The target was the GST C-terminal domain of glutathione S-transferase 1 from Onchocerca volvulus.

Target sequence: NDWEEAKIMAVVLNIDELFQKLIPWTHEKNTTKKAELFRNLSESDVMPFLGRYEKFLKESTTGHIVGNKVSVADLTVFNMLMTLDDEVKLEEYPQLASFVNKIGQMPGIKEWIKKRPKTYF

Starting minibinder sequence: SKKDEDRAALRRLQNFVKTALDDFKAYLQFLVDMTGSKRTEKLAERAYNLMATRYAAMLKSLA

Predicted starting complex, target first:
Amino acid sequence: NDWEEAKIMAVVLNIDELFQKLIPWTHEKNTTKKAELFRNLSESDVMPFLGRYEKFLKESTTGHIVGNKVSVADLTVFNMLMTLDDEVKLEEYPQLASFVNKIGQMPGIKEWIKKRPKTYF
Amino acid sequence: SKKDEDRAALRRLQNFVKTALDDFKAYLQFLVDMTGSKRTEKLAERAYNLMATRYAAMLKSLA
Repeated sequence: NDWEEAKIMAVVLNIDELFQKLIPWTHEKNTTKKAELFRNLSESDVMPFLGRYEKFLKESTTGHIVGNKVSVADLTVFNMLMTLDDEVKLEEYPQLASFVNKIGQMPGIKEWIKKRPKTYF
Repeated sequence: SKKDEDRAALRRLQNFVKTALDDFKAYLQFLVDMTGSKRTEKLAERAYNLMATRYAAMLKSLA
């Protein structure tokens, strides 16, 4: 419905903003500066993002970001978490950890992740 | 050299944007195929186009 679609697009825009903030970090060659950039981004953007969606999933009865079935919102959040997989550990975010596992085990998505080209940044 | 560093930085940005968009497109296509819903297909297209358009503009401004 229209309310769910509006909520889904709000999630997409929120994640798009975070992707944009990560770009300078991906460009940095100096290992020490790269670590510093991510530490600053973690405090300002990544940790708030994780906390927001962890709380949302904890309060959700469905395990989905919007509605009661997998949607574009779930895949957008999942995409960000997979992008940050090497940099962020979900030990303190059990709802997000469960969510990532659930989405990642969907057959089409599982197969894509297995076959996709590796990219380092 | 500064010139070589700038080229490497642009390539890393291009790879980052390509990977994020390719993965997102694949996830969205799976969702569209699974649901068979025109409404879901339109929403997925809007989401993909937003991200693709924004990142394309960003790459242009950095070149």

All structures and effects on binding described here were computed predictions, not measurements.

## Candidate 1: N to L at position 15

With N to L at position 15, in helix 1, the binder was predicted to bind about as before. The asparagine had only grazed target T119, whereas the more hydrophobic leucine packed against it. Elsewhere, binder R12 lost its hydrogen bond to the backbone of target T26. The closer packing brought no net benefit, and the edit was not kept.

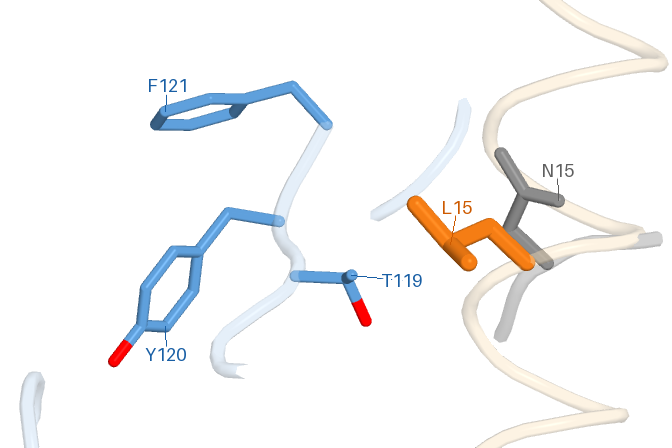
N to L at position 15, with the old side chain in gray, the new one in orange, and target T119, Y120 and F121 in blue. Dashes in these pictures mark polar contacts in a single prediction; only those that persist from model to model count as bonds in the text.

## Candidate 2: Y to S at position 27

When Y to S was made at position 27, predicted binding fell sharply. From helix 1, the tyrosine had lain against target L75, F78, N79, I109 and W112, while serine reached only L75. Binder F30 and M51 also changed partners, and R12 lost its bond to target T26. Removing a broad ring from this largely hydrophobic patch was the likely cause of the drop. Y27 stayed.

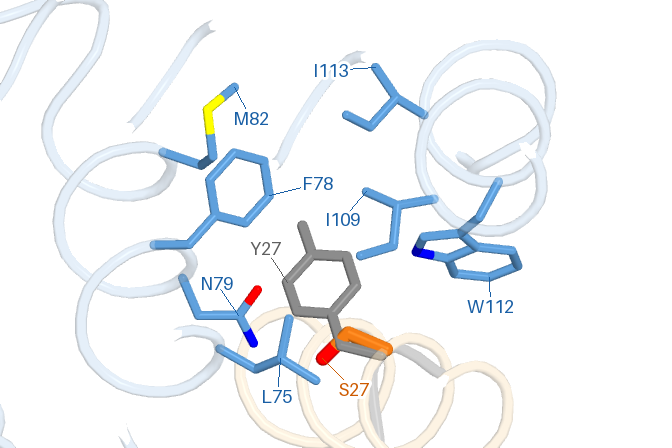
Y to S at position 27, with target residues including L75, F78, N79, I109 and W112.

## Candidate 3: A to R at position 9

A to R at position 9 left the modelled binder about as sticky toward the target as before. This helix 1 position still packed against target H27 but lost its backbone hydrogen bond to it. Binder L13 also left H27, while binder T19 and M51 picked up target F121 and V12, respectively. These small shifts may have cancelled out, and the alanine was retained.

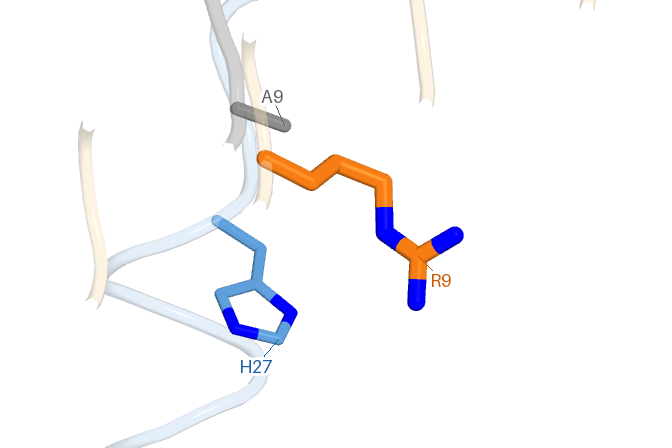
A to R at position 9, beside target H27.

## Candidate 4: L to F at position 43

According to the prediction, L to F at position 43 greatly diminished binding. The leucine, in helix 2, had nestled among target E5, I8, M9 and V72. With phenylalanine the binder could not be placed reliably, so its new contacts were unknown. A rigid ring may have been too bulky for a space that suited leucine. The edit was dropped.

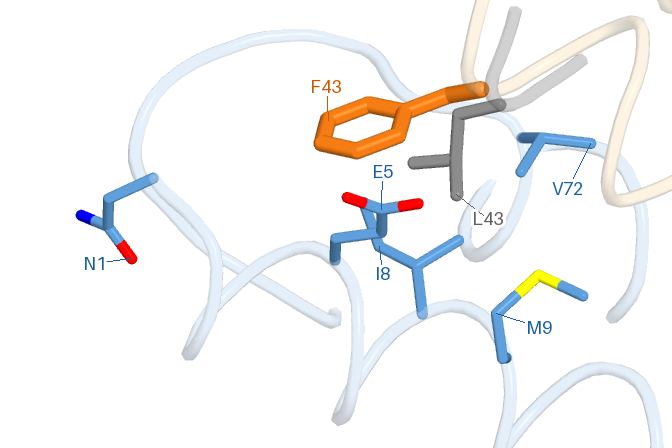
L to F at position 43, with target N1, E5, I8, M9 and V72.

## Candidate 5: F to T at position 24

Against the best design so far, F to T at position 24 conferred much weaker predicted binding. The helix 1 phenylalanine had rested on target T76 and N79, and the variant gave no trustworthy pose. Although those partners are polar, a small polar side chain did not replace the ring, perhaps because it covered too little surface. F24 was kept.

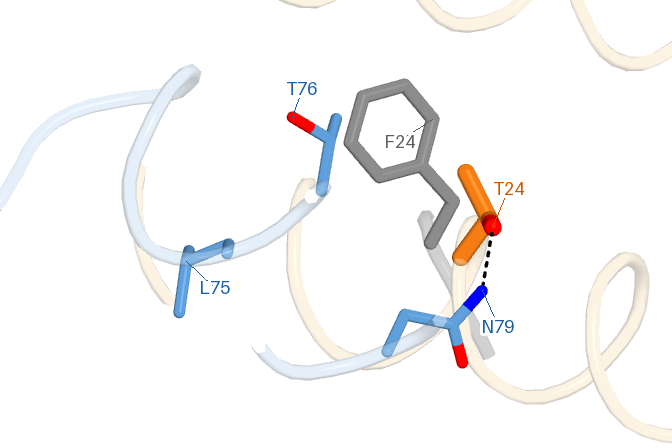
F to T at position 24, with target L75, T76 and N79.

## Candidate 6: A to F at position 47

The computed call for A to F at position 47 was a large loss. Alanine had set its methyl group against target V12, suggesting that helix 2 ran close to the target here. Phenylalanine probably needed more room than was available, although no dependable pose emerged to show a clash. The alanine stayed.

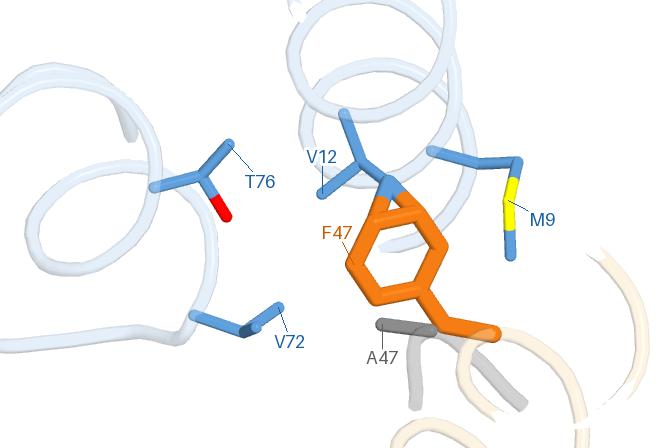
A to F at position 47, with target M9, V12, V72 and T76.

## Candidate 7: L to Y at position 13

Once L to Y at position 13 was in place, the binder was expected to hold the target about as tightly as before. Leucine had reached from helix 1 to target I23 and H27, and tyrosine kept only I23. The position appeared to tolerate a larger side chain without profiting from it, so the edit was not carried forward.

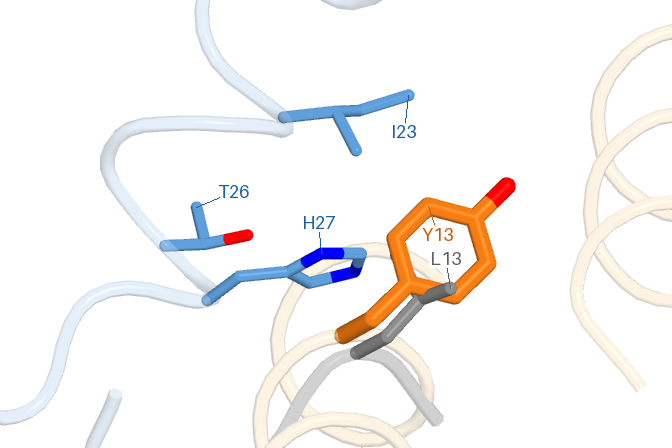
L to Y at position 13, near target I23, T26 and H27.

## Candidate 8: Y to R at position 27

With Y to R at position 27, predicted binding went down steeply. The tyrosine's packing around target L75, F78, I109 and W112 gave way to an uncertain placement of the binder. Arginine offered the length that serine lacked, but its charged end was probably a poor match for this patch. Both results pointed to a need for a broad hydrophobic face, and Y27 remained.

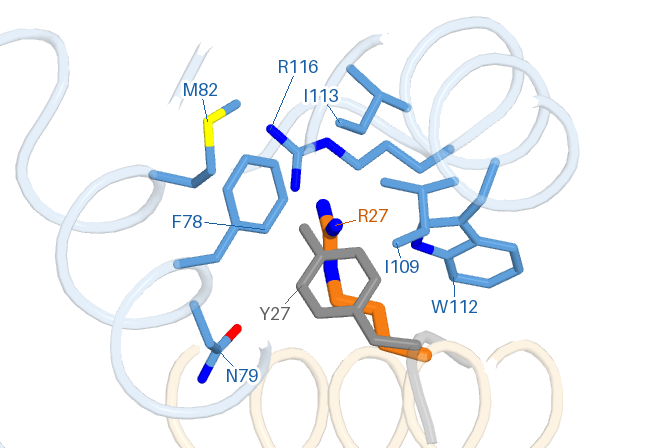
Y to R at position 27, with the variant laid onto the earlier design's pose near target F78, N79, I109, W112 and R116.

## Candidate 9: T to L at position 19

T to L at position 19 made little difference to the binder's predicted grip. The helix 1 threonine had both packed against target T119 and hydrogen-bonded to it. Leucine, which has no hydroxyl, preserved only the packing. The bond may have been worth little because water could supply a similar one. The edit was set aside.

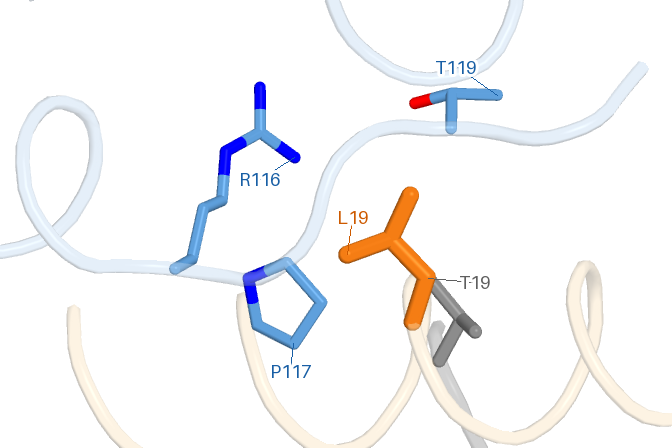
T to L at position 19, with target R116, P117 and T119.

## Candidate 10: L to K at position 28

The prediction indicated that L to K at position 28 severely weakened binding. Leucine in helix 1 had packed against target V72, but lysine found no stable partner. Binder L43 lost V72 as well, and farther away binder R12 and L13 lost contacts with target T26 and H27, respectively. A charge seemed poorly tolerated where both helices met the same hydrophobic residue. L28 was retained.

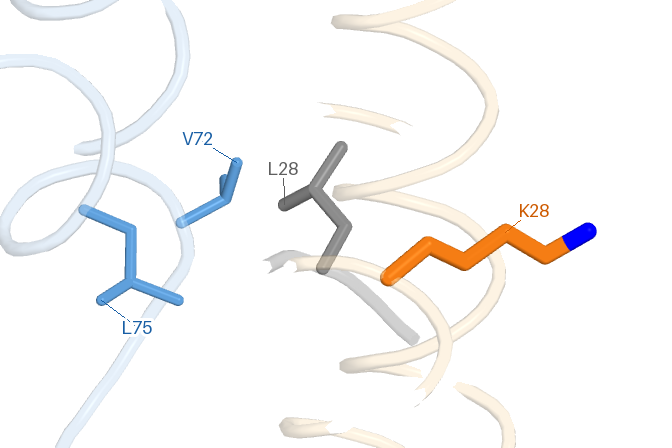
L to K at position 28, beside target V72 and L75.

## Candidate 11: Y to G at position 27

Compared with the best design so far, Y to G at position 27 gave far poorer computed binding. Glycine left no side chain to cover the patch around target F78 and W112, and the binder had no reliable pose. Its flexibility may also have loosened helix 1, but the missing aromatic ring was the feature shared with the serine and arginine variants. The edit was rejected.

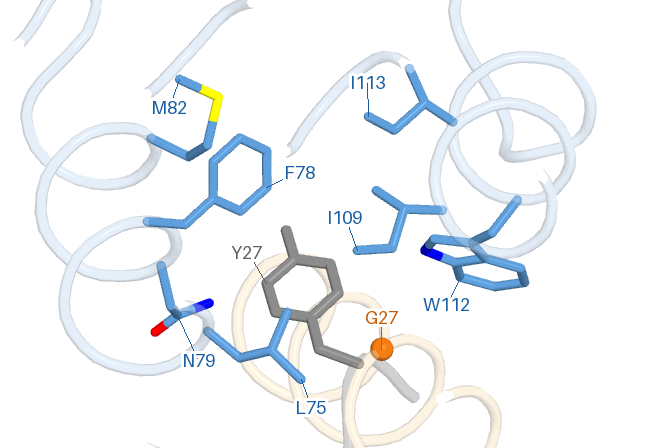
Y to G at position 27, with target residues including L75, F78, N79, I109 and W112.

## Candidate 12: L to Y at position 43

The predicted result of L to Y at position 43 was a heavy loss of binding. Leucine's fit against target E5, I8, M9 and V72 was replaced by a pose too uncertain to interpret. Since phenylalanine had fared similarly, ring size and shape were a likelier explanation than the tyrosine hydroxyl. L43 stayed.

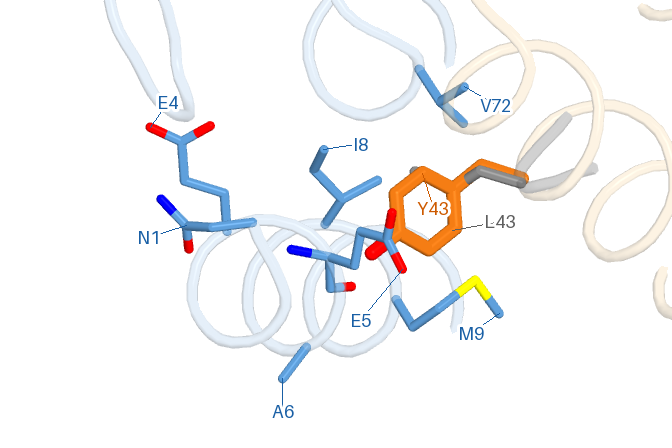
L to Y at position 43, with the variant laid onto the earlier design's pose near target E5, I8, M9 and V72.

## Candidate 13: L to W at position 50

Carrying L to W at position 50, the binder was predicted to bind much more loosely. The helix 2 leucine had met target L13 in a simple aliphatic contact, and the tryptophan variant could not be positioned with confidence. As at binder positions 43 and 47, added bulk may have kept this helix from seating. The leucine was kept.

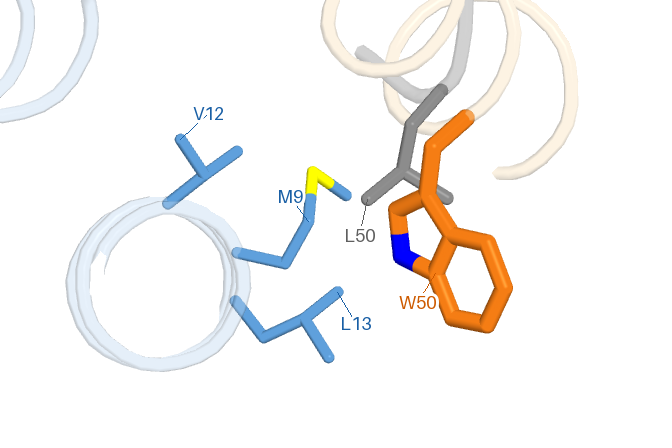
L to W at position 50, with target M9, V12 and L13.

## Candidate 14: R to N at position 39

After R to N at position 39, predicted binding stayed roughly level. The helix 2 arginine had formed salt bridges with target D2 and E5 and packed against N1 and E5. The shorter, neutral asparagine only brushed target E5, and binder L43 lost target V72. The salt bridges apparently added little, as often happens when charges are exposed to water. With nothing gained, R39 remained.

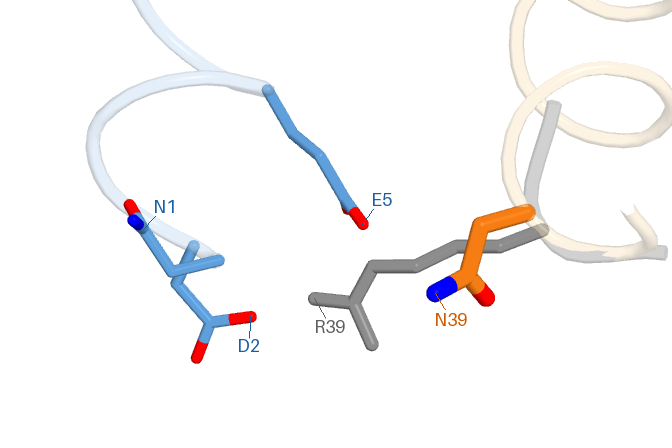
R to N at position 39, near target N1, D2 and E5.

## Candidate 15: F to D at position 24

F to D at position 24 rendered the binder far less sticky in the prediction. No credible arrangement replaced the ring's packing against target T76 and N79. Like threonine, aspartate is much smaller and more polar than phenylalanine, which suggested that this position needed nonpolar bulk. Burying a charge could have added to the cost. The edit was discarded.

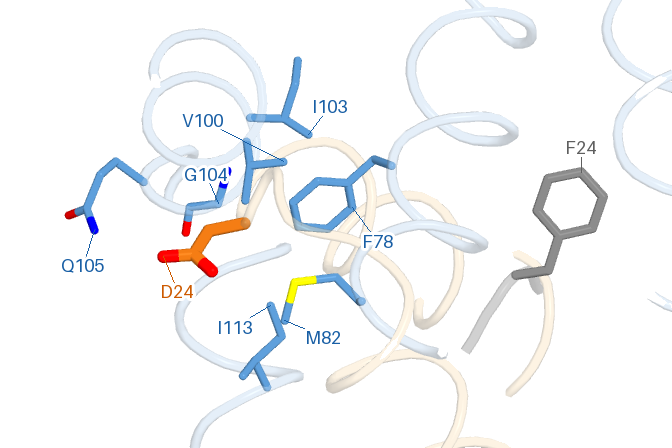
F to D at position 24, with the variant laid onto the earlier design's pose and target residues including F78, M82, V100, I103 and I113.

## Candidate 16: E to D at position 5

As modelled, E to D at position 5 likely had little effect on binding. Glutamate, early in helix 1, had leaned on target K29. Aspartate kept the charge but, being a carbon shorter, scarcely reached it, and binder A9 stopped packing against target H27. Neither contact seemed essential, and the edit was not adopted.

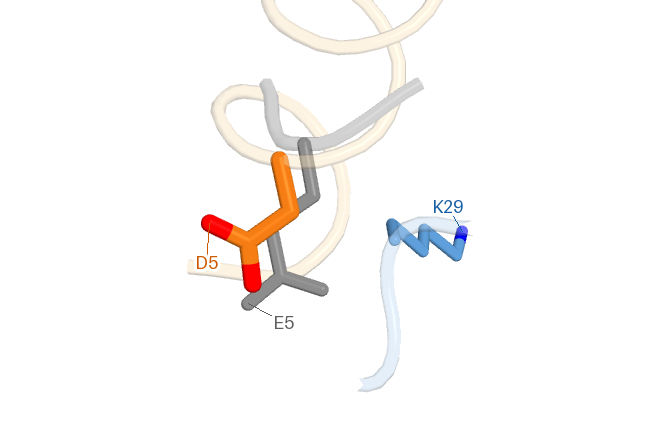
E to D at position 5, beside target K29, with the old binder laid onto the new pose.

## Candidate 17: D to H at position 23

Judged against the best design so far, D to H at position 23 conferred no clear change in predicted binding. This helix 1 position kept its hydrogen bond to target W112 and its packing against R116, but traded the R116 salt bridge for packing against W112. Binder F30 moved from target M106 to W112, and binder R12 lost its bond to target T26. The new packing may have offset the losses. D23 stayed.

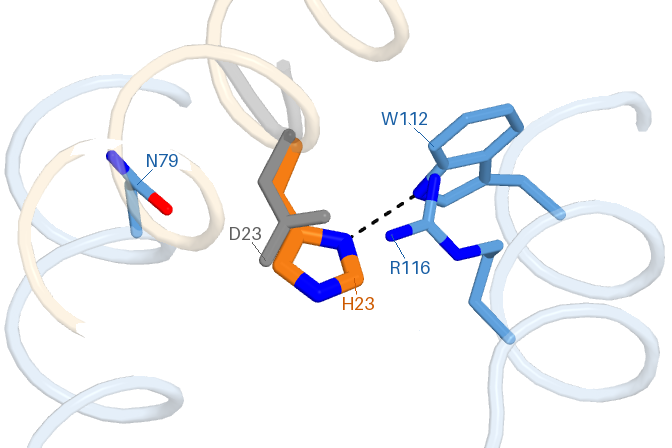
D to H at position 23, with target N79, W112 and R116.

## Candidate 18: Y to S at position 55

The computed binding call for Y to S at position 55 was a gain. The helix 2 tyrosine had packed against target F19, whereas serine only skimmed F19, Q20 and I23. Binder V17 gained contact with target I23, and binder R12 lost its bond to target T26. These contacts did not clearly explain the gain, though removing the ring may have let the helices settle better. This candidate became the best design so far.

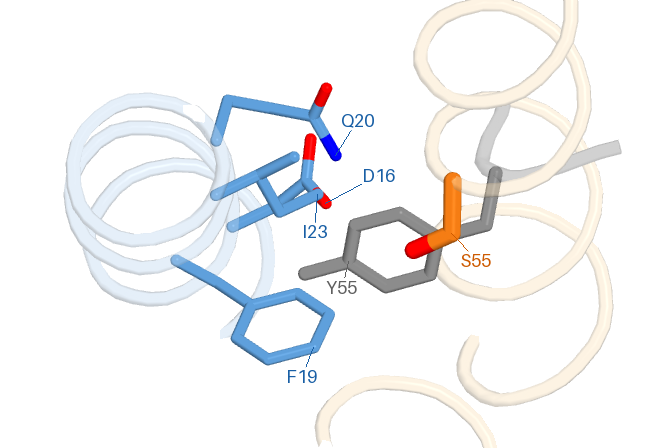
Y to S at position 55, with target D16, F19, Q20 and I23.

## Candidate 19: L to A at position 13

Once L to A at position 13 was added to the S55 design, the binder was predicted to bind more tightly. Alanine gave up leucine's contact with target I23 but kept H27. Next to it in helix 1, R12 gained hydrogen bonds to the backbone of target T26 and H27. Binder M58 gained packing against target Q20, while binder R54 lost packing against target D16. Tyrosine had also lost I23 without benefit, albeit in the starting design, so the gain plausibly came from a small side chain letting R12 approach the target. The edit was kept.

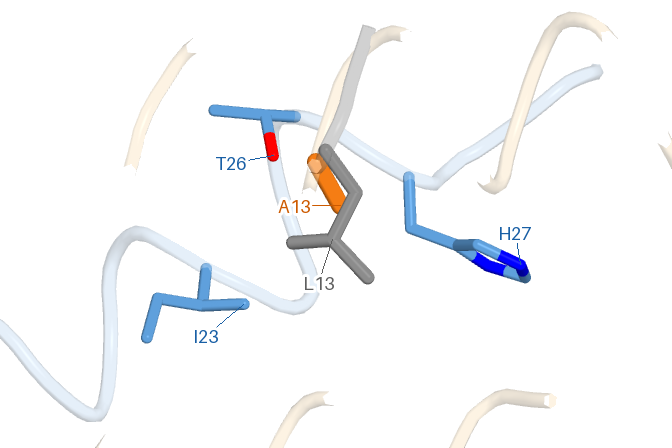
L to A at position 13, near target I23, T26 and H27.

## The best design overall

The best design combined Y to S at position 55 with L to A at position 13. Its predicted binding was far better than that of the start, and its interface was modelled with confidence. In that complex, binder S55 hydrogen-bonded to target Q20, and binder R12 to the backbone of target T26, H27 and E28.

Final sequence: SKKDEDRAALRRAQNFVKTALDDFKAYLQFLVDMTGSKRTEKLAERAYNLMATRSAAMLKSLA

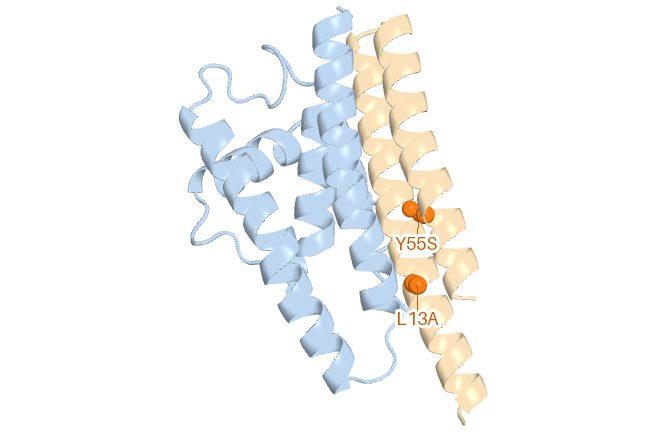
The whole final complex, with the target in pale blue, the binder in pale orange, and the side chains of binder A13 and S55 as orange spheres.

## What the predictions favored

On helix 1, the predictions favored an aromatic and hydrophobic core: F24 against target T76 and N79, Y27 across target L75, F78, N79, I109 and W112, and L28 against target V72. Every small or charged replacement tried at these positions was very costly. Binder F16, F30 and L31 also made broad contacts, but no edit tested their importance.

On helix 2, the preference was for aliphatic side chains of modest size. L43, A47 and L50 lay along target I8, M9, V12 and L13, and the aromatic replacements tried there all fared far worse. Small residues were preferred at positions 13 and 55, with alanine beside target H27 and serine beside target Q20.

Binder positions 5, 9, 15, 19, 23 and 39 each tolerated the one substitution tried, even where a hydrogen bond or salt bridge disappeared. Overall, the predictions favored keeping the rings at 24 and 27, keeping 13 and 55 small, and avoiding both a charge at 28 and aromatic bulk at 43, 47 and 50.